Researcher: The target is the omega subunit of DNA-directed RNA polymerase from Clostridium acetobutylicum: MNNSMISPSVVDLKAKTGDRYSLVVITSKRARQIIAGEEPLVDIESNKALTIAINEVDQDKIKFDLPIEGIN

The starting binder is an antibody Fv, numbered sequentially along each chain: VH: QVQLVQSGAEVKKPGASVKVSCKASGYTQIFDKMNWVRQAPGQGLEWMGNILPFKGKTNYNEKFKNRVTMTRDTSTSTVYMELSSLRSEDTAVYYCARSRQGIIPYWGQGTLVTVSS VL: DIVMTQSPDSLAVSLGERATINCKSSQSLYDSNYNKNRLTWYQQKPGQPPKLLIYWASTRASGVPDRFSGSGSGTDFTLTISSLQAEDVAVYYCQNSYDYPLTFGGGTKVEIK

Structure prediction before any mutation:
């Protein structure tokens, strides 16, 4: 694989809690990490970073800050 | 409160299809996946696949890939599982189950599907 | 596919005594991205859906009594009921929460001796 991981600003990538965490926010932040050279966490046939990030969510590879037993 | 309410029991003949529905109340998180897990009488649990309702993306267990279709209707917060070419071995209770990060805290009541000749 | 193997298949324990259930995975369930062992335990009583007991190998779900504890790492995991109560008669399943397909152990039936 290519580059060493490059970490964008923690503030810029930090998602908000609860329903403020959205697929769009988290996948956009992850896509920027992949563009910056972080290794994909899934093995799919796409070089588009947003597509990779969405599949990482689909496969439960991305950690996000939601409780396992959510409050509605 | 998350509640998952499934459609009622079905009796089918071999070769037919069945479509089970699962309506979520209080469902607002776009990261949660709706899973289908079945359990034959006296047997263990078998994961069939899931769907991410926001996007409609599915992940199928290869065992069922050619016979299962999972869909959703976001306007009614309902997901569906259709299993085709039914055999007697498909007799089971079918659960819908909402997961987060592969962990399943919420389960529907189950739908008995009986396949008999 | 990650194969989950539970032992024993059934277990009879006197009220108030310790019940121990083992679960072995065919590959490590440790996820460095989460810093967690992604192993989950469920309890299932007859005619009911499974109920979440333990996730991340050792975290008790909300409302689960302290007598239930999970331990282990990598490929070897244990569910312990420190003092068996009558309401604990059930089948217990471990689950791979690490990778698709999600897979379950064969179950362990716990009964009162």
């Amino acid at each position: 694989m290519n580059n060493s991981m490059i970490s964008p600003s923690v503030v810029d990538l930090k998602a908000k809690t609860g329903d403020r965490y959205s697929l769009v926010v988290i996948t956009s932040k992850r896509a920027r990490q992949i563009i910056a050279g972080e290794e994909p966490l899934v093995d799919i046939e796409s070089n588009k970073a947003l597509t990779i990030a969405i599949n990482e969510v689909d496969q439960d590879k991305i950690k996000f800050d939601l409780p396992i037993e959510g409050i509605n | 409160q998350v509640q998952l309410v499934q459609s009622g029991a079905e009796v089918k003949k071999p070769g037919a299809s069945v479509k089970v529905s699962c309506k979520a109340s209080g469902y607002t998180q776009i990261f949660d996946k709706m899973n289908w897990v079945r359990q034959a009488p006296g047997q263990g649990l078998e994961w069939m696949g899931n769907i991410l309702p926001f996007k409609g993306k599915t992940n199928y267990n290869e065992k069922f890939k050619n016979r299962v279709t999972m869909t959703r209707d976001t306007s009614t917060s309902t997901v569906y599982m259709e299993l085709s070419s039914l055999r007697s071995e498909d007799t089971a209770v079918y659960y819908c189950a909402r997961s987060r990060q592969g962990i399943i805290p919420y389960w529907g009541q189950g739908t008995l599907v009986t396949v008999s000749s | 596919d990650i194969v989950m193997t539970q032992s024993p298949d059934s277990l009879a324990v006197s009220l108030g005594e310790r019940a121990t259930i083992n679960c072995k995975s065919s590959q490590s369930l440790y996820d460095s991205n989460y810093n967690k062992n992604r192993l989950t335990w469920y309890q299932q009583k007859p005619g009911q859906p499974p109920k979440l007991l333990i996730y991340w190998a050792s975290t008790r779900a909300s409302g689960v009594p302290d007598r239930f504890s999970g331990s282990g790492s990598g490929t070897d995991f244990t569910l312990t009921i420190s003092s068996l109560q009558a309401e604990d008669v059930a089948v217990y399943y471990c689950q791979n929460s690490y990778d698709y397909p999600l897979t379950f152990g064969g179950g362990t039936k716990v009964e009162i001796k």

Where does it sit?

Modeller: It covers helical target residues, including Leu23, Val57 and Asp58, and a loop from Asp60 to Glu69 that mixes charged and hydrophobic side chains. All structures and binding outcomes here are computed, not measured. Each candidate is compared with the template, the best design so far.

Researcher: Light-chain Tyr100 contacts target Gln59 and hydrogen-bonds to Asp60. What does Tyr100→Arg do?

Modeller: The predicted effect is negative, and no reliable pose emerges. A positive charge near an aspartate apparently cannot replace the ring and hydroxyl.

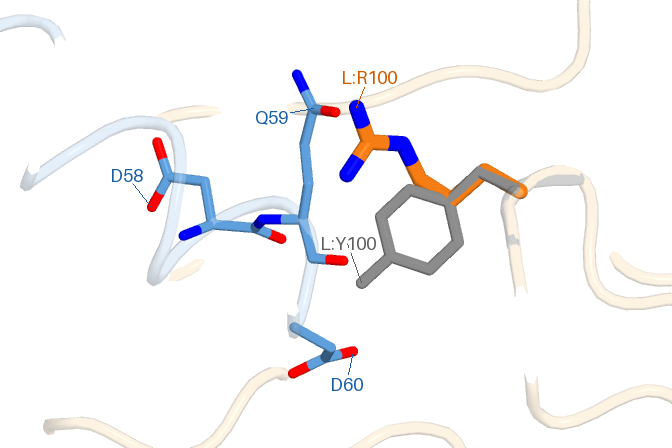
Light-chain Tyr100→Arg near target Asp58, Gln59 and Asp60, with the old side chain gray, the new orange and the target blue. The close-ups each come from a single predicted structure, whose polar contacts are dashed; the discussion ignores those that don't recur across predictions.

Researcher: And Tyr100→Leu, at that same contact?

Modeller: The modelled interface deteriorates, leaving the pose uncertain. Leucine can pack but cannot donate a hydrogen bond, so tyrosine may suit by doing both.

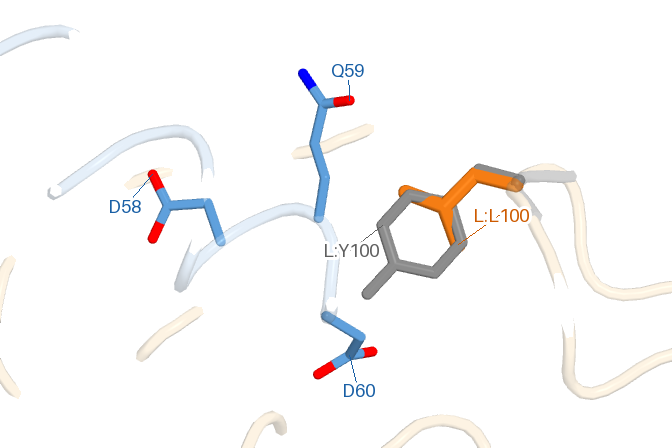
Light-chain Tyr100→Leu beside target Asp58, Gln59 and Asp60.

Researcher: Light-chain Arg38 hydrogen-bonds to the backbone of target Asp60. What about Arg38→Leu?

Modeller: Its predicted effect is negative, with no dependable placement. Leucine gives up that bond, perhaps without making a compensating contact.

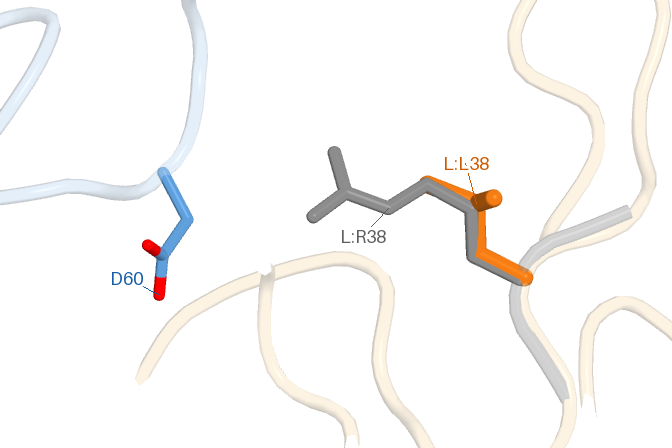
Light-chain Arg38→Leu near target Asp60.

Researcher: Suppose light-chain Arg38→Lys comes with heavy-chain Gly102→Arg. Both original residues hydrogen-bond to target Asp60, the glycine through its backbone.

Modeller: The modelled interface deteriorates and the pose is unresolved. Crowding around Asp60 is plausible, but this candidate cannot separate the changes.

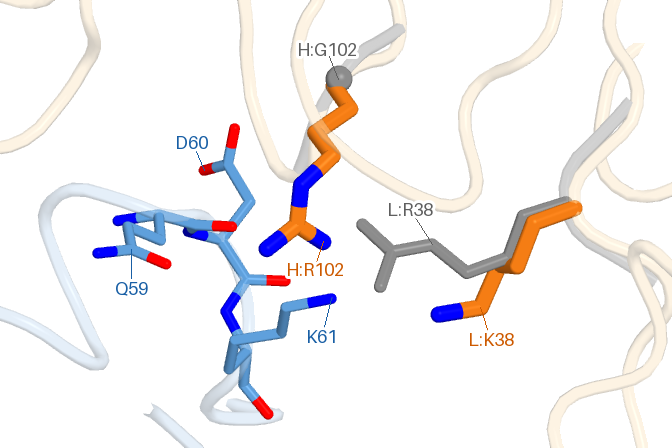
Heavy-chain Gly102→Arg and light-chain Arg38→Lys with target Gln59, Asp60 and Lys61.

Researcher: Heavy-chain Gln101 lies against target Phe64 and Ile68. How does Gln101→Tyr fare?

Modeller: The predicted effect is negative, without a trustworthy pose. Despite the hydrophobic neighbours, a rigid ring may fit less well than glutamine.

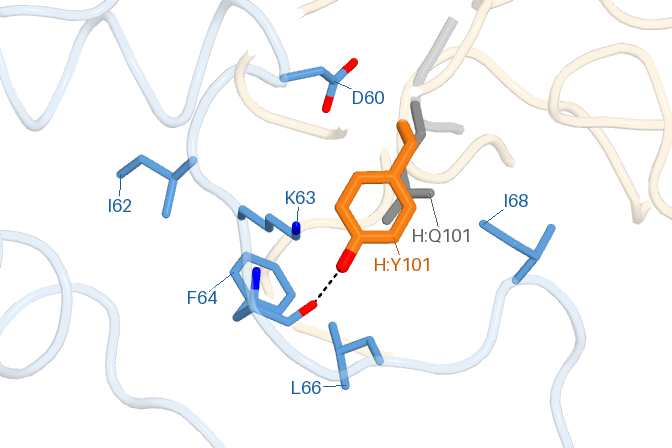
Heavy-chain Gln101→Tyr near target Phe64, Leu66 and Ile68.

Researcher: What about heavy-chain Pro105→His, where proline touches target Glu69?

Modeller: Here the modelled interface deteriorates, and placement is unclear. Proline restricts the backbone, so it may help shape the CDR-H3 loop.

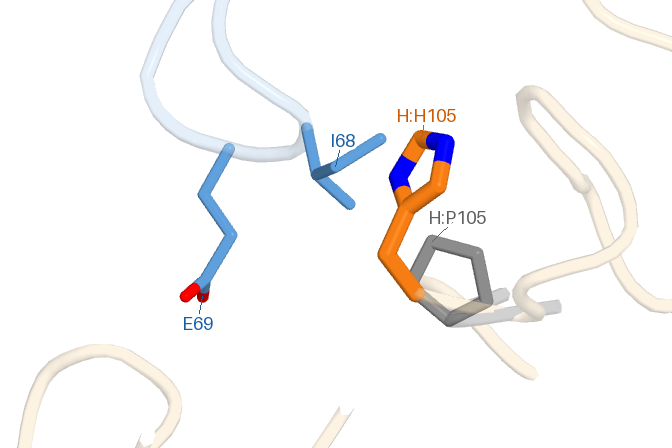
Heavy-chain Pro105→His beside target Ile68 and Glu69.

Researcher: Take heavy-chain Gln29→Ser and Gln101→Asn together. Gln29 contacts target Leu66, and Gln101 contacts Phe64 and Ile68.

Modeller: The pair has a negative predicted effect and no settled pose. Both side chains get shorter and could lose packing, though neither can be singled out.

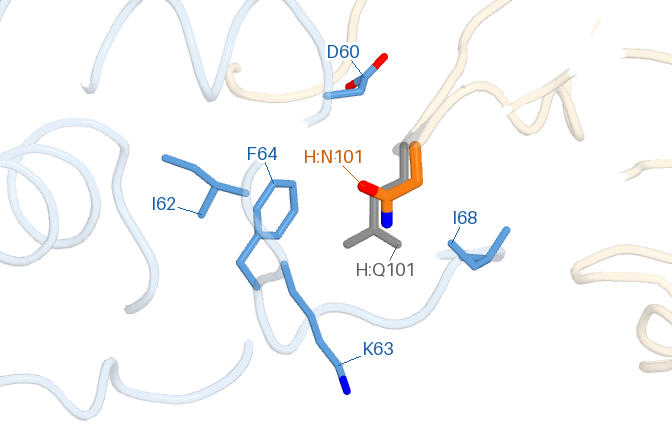
Heavy-chain Gln101→Asn near target Phe64 and Ile68.

Researcher: Consider heavy-chain Lys33→Asp with light-chain Tyr55→Trp. Lys33 salt-bridges target Asp60, touches Asp58 and hydrogen-bonds to the Val57 backbone, while Tyr55 rests on Ile68.

Modeller: The modelled interface deteriorates, with no convincing pose. An aspartate facing two target aspartates is probably repelled, although the larger tryptophan could contribute.

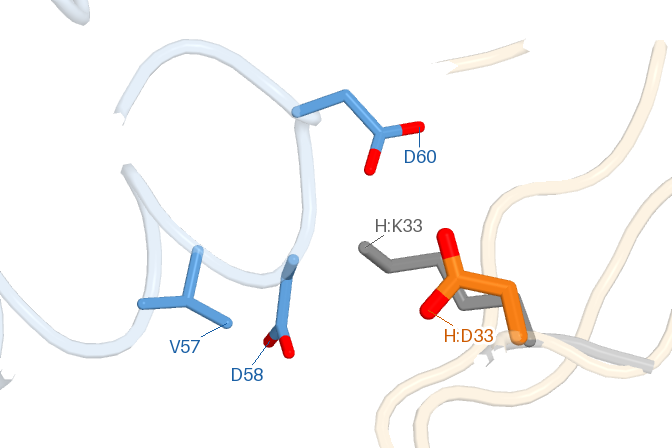
Heavy-chain Lys33→Asp by target Val57, Asp58 and Asp60.

Researcher: And heavy-chain Gly102→Arg alone, where the backbone bonds to target Asp60?

Modeller: Alone, too, its predicted effect is negative and its pose doubtful. There may be no room for a side chain, or the loop may need glycine's flexibility.

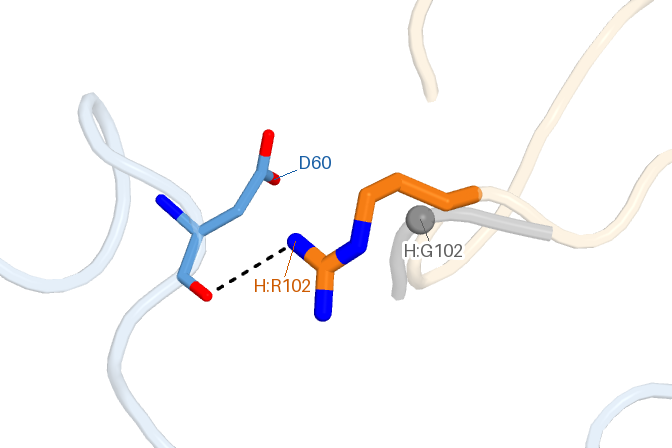
Heavy-chain Gly102→Arg near target Asp60.

Researcher: Light-chain Tyr34 contacts target Ile62 and Lys63 and hydrogen-bonds to the Asp60 and Ile62 backbones. What happens with Tyr34→Arg?

Modeller: The modelled interface deteriorates, and no firm pose results. A positive charge may be unwelcome near target Lys61 and Lys63.

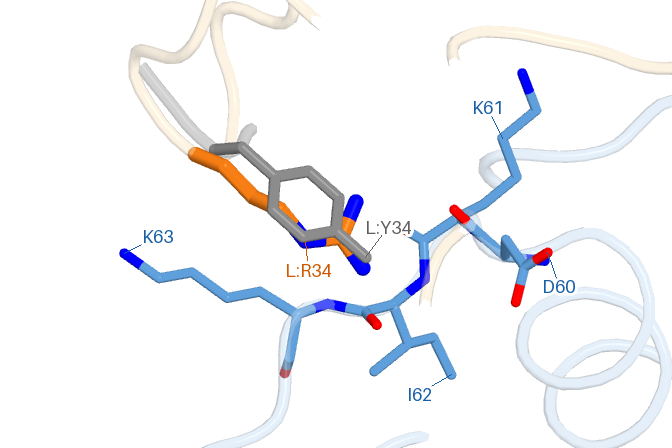
Light-chain Tyr34→Arg alongside target Asp60, Lys61, Ile62 and Lys63.

Researcher: Heavy-chain Lys55 forms a salt bridge with target Asp58. What does Lys55→Arg do?

Modeller: The predicted effect is positive, and this candidate becomes the template. Arginine keeps the bridge and also packs against target Ile54 and Asp58. Its broad, flat guanidinium group probably adds contact while preserving the charge.

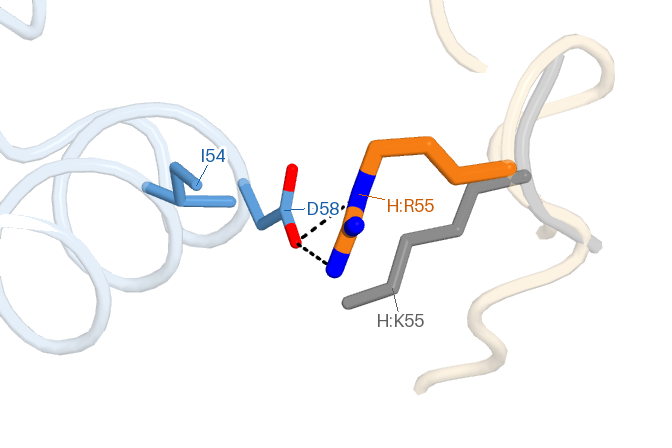
Heavy-chain Lys55→Arg with target Ile54 and Asp58.

Researcher: In this template, heavy-chain Gly102 only grazes target Asp60. How about Gly102→Asn?

Modeller: The modelled interface deteriorates sharply, with no credible pose. Since even a modest side chain fares badly, glycine likely matters for loop shape or clearance.

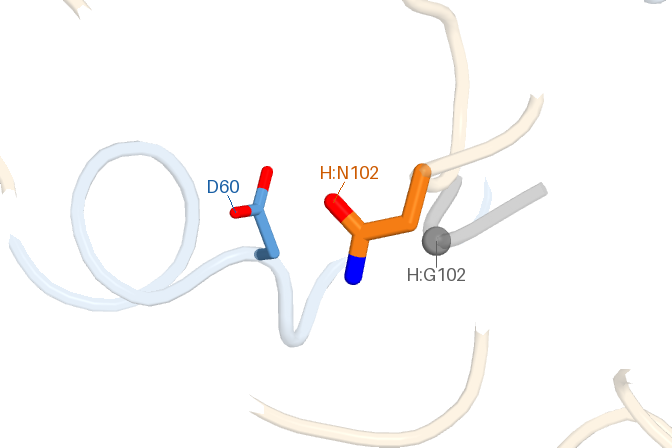
Heavy-chain Gly102→Asn near target Asp60.

Researcher: What of heavy-chain Arg100→Lys with light-chain Arg38→Phe? Arg100 contacts target Ile68 and hydrogen-bonds to the Pro67 backbone; Arg38 bonds to the Asp60 backbone.

Modeller: The modelled interface improves, and both changes enter the template. Both hydrogen bonds go, but Lys100 stays on Ile68 and Phe38 meets target Lys63. Light-chain Asp31 also reaches Lys63, while light-chain Tyr34 trades its Asp60 bond for contacts with Phe64 and Asp65. A ring may suit lysine's hydrocarbon stem better than leucine does, but neither change is isolated.

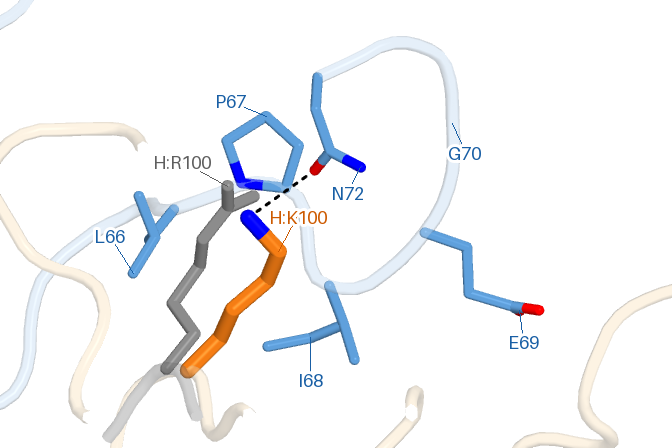
Heavy-chain Arg100→Lys near target Pro67, Ile68 and Glu69.

Researcher: Light-chain Tyr34 now lies along target Lys63, Phe64 and Asp65, hydrogen-bonding to Asp65. What about Tyr34→Met?

Modeller: This has a positive predicted effect and is carried forward. Methionine touches the same residues without the hydrogen bond, suggesting that a flexible, uncharged chain fits well. Elsewhere, heavy-chain Tyr27 gains target Ala15 and heavy-chain Lys57 bonds to target Asn55, while some contacts with Val57 and Asp58 disappear, so the cause may not be purely local.

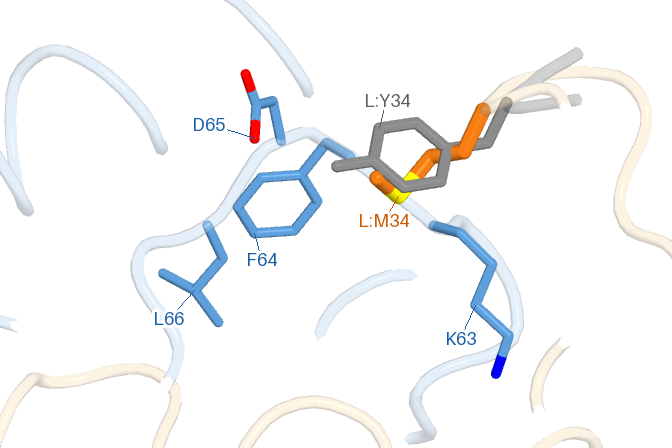
Light-chain Tyr34→Met with target Lys63, Phe64 and Asp65.

Researcher: Heavy-chain Arg55 still salt-bridges target Asp58. And with Arg55→Leu?

Modeller: The predicted effect is strongly negative. Leucine makes no stable target contact, and other interactions vanish, including the bond from light-chain Tyr55 to target Glu69. This position seems to need both reach and positive charge.

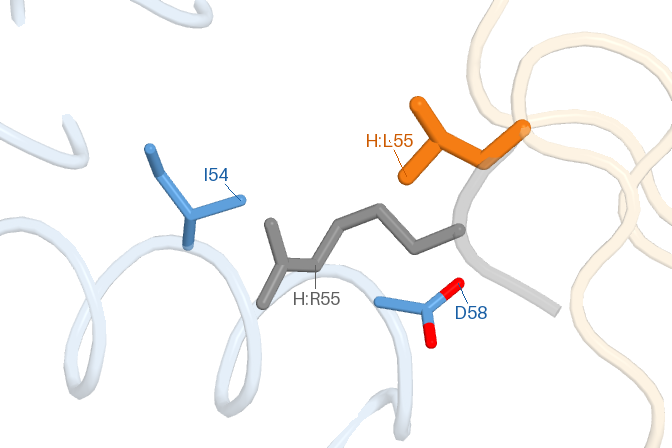
Heavy-chain Arg55→Leu near target Ile54 and Asp58.

Researcher: Heavy-chain Lys33 now bonds to the target Asp58 backbone and salt-bridges Asp60. How does Lys33→Tyr compare?

Modeller: The modelled interface deteriorates. Tyrosine touches Asp60 and bonds to the Val57 backbone, but the salt bridge is gone. The pose shifts, and heavy-chain Tyr27, Ile30 and Phe31 lose contacts with target Asp19 or Arg20. Lysine's charge probably helps position the binder.

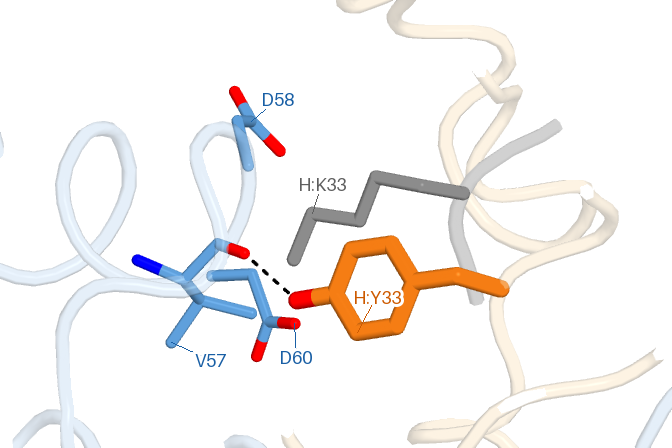
Heavy-chain Lys33→Tyr with target Val57, Asp58 and Asp60.

Researcher: What if that change at the Asp60 bridge comes with heavy-chain Leu52→Tyr, where leucine touches target Asp58?

Modeller: The predicted effect is about neutral, so the template stays. Tyr33 makes the same contacts as before, and Tyr52 packs against target Val57. Compared with Lys33→Tyr alone, the second ring appears to offset the loss, perhaps through that hydrophobic contact.

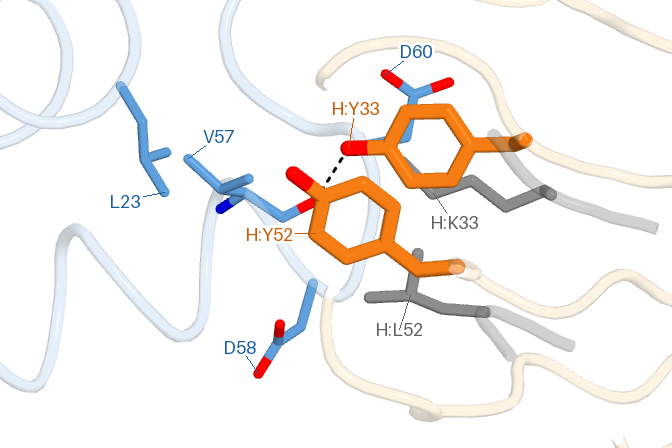
Heavy-chain Lys33→Tyr and Leu52→Tyr with target Leu23, Val57, Asp58 and Asp60.

Researcher: Heavy-chain Gln101 now contacts target Phe64 and Leu66 and bonds to the Phe64 backbone. What does Gln101→Arg do?

Modeller: The modelled interface deteriorates greatly. Arginine keeps those contacts and adds a bond to the Leu66 backbone, while heavy-chain Lys57 loses target Asn55. The contacts do not explain so large a drop, though burying a charge among hydrophobic residues could be costly.

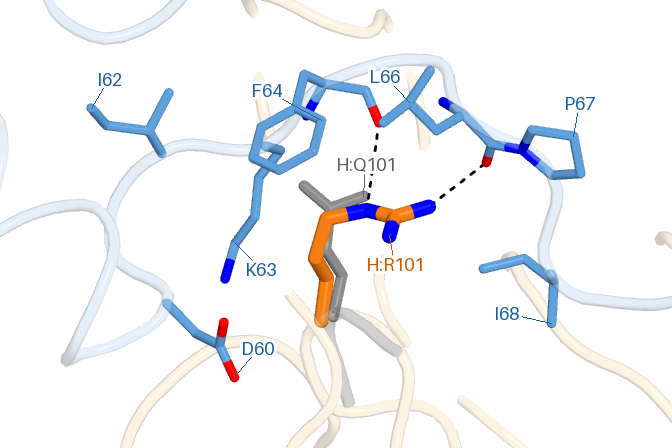
Heavy-chain Gln101→Arg near target Phe64, Leu66 and Ile68.

Researcher: Which design comes out best?

Modeller: The one with heavy-chain Lys55→Arg and Arg100→Lys plus light-chain Arg38→Phe and Tyr34→Met: VH: QVQLVQSGAEVKKPGASVKVSCKASGYTQIFDKMNWVRQAPGQGLEWMGNILPFRGKTNYNEKFKNRVTMTRDTSTSTVYMELSSLRSEDTAVYYCARSKQGIIPYWGQGTLVTVSS VL: DIVMTQSPDSLAVSLGERATINCKSSQSLYDSNMNKNFLTWYQQKPGQPPKLLIYWASTRASGVPDRFSGSGSGTDFTLTISSLQAEDVAVYYCQNSYDYPLTFGGGTKVEIK

Its modelled interface improves greatly over the start, although confidence in it is only moderate.

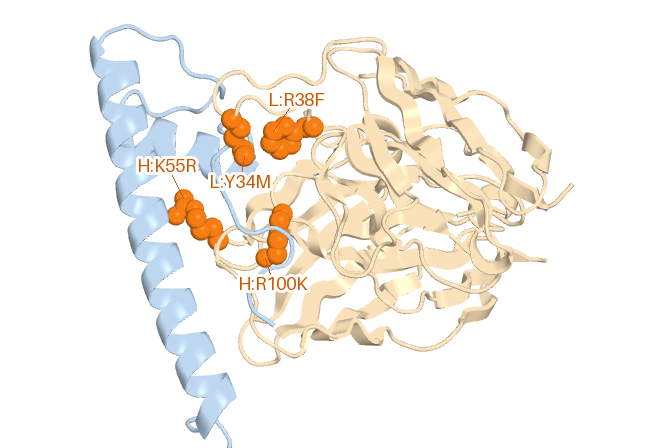
The final complex, with the target pale blue, the binder pale orange and the changed side chains as orange spheres.

Researcher: So what does this target want from a binder?

Modeller: The predictions favor positive charges facing its acidic patch: heavy-chain Arg55 at Asp58 and Lys33 at Asp60, with light-chain Tyr100 also bonding to Asp60. Along target Lys63 to Asp65 they favor uncharged packing from light-chain Met34 and possibly Phe38, whose benefit appears only alongside heavy-chain Lys100. Heavy-chain Phe31 covers target Leu23, Val57, Phe64 and Leu66, and light-chain Tyr55 and Trp56 cover Ile68, though none is varied alone.

In the heavy chain, they favor keeping Gln101, Gly102 and Pro105. They disfavor any of the tested side chains at heavy-chain 102, uncompensated loss of the salt bridges, and arginine at heavy-chain 101 or light-chain 34 and 100. An extra hydrogen bond does not by itself predict a better interface.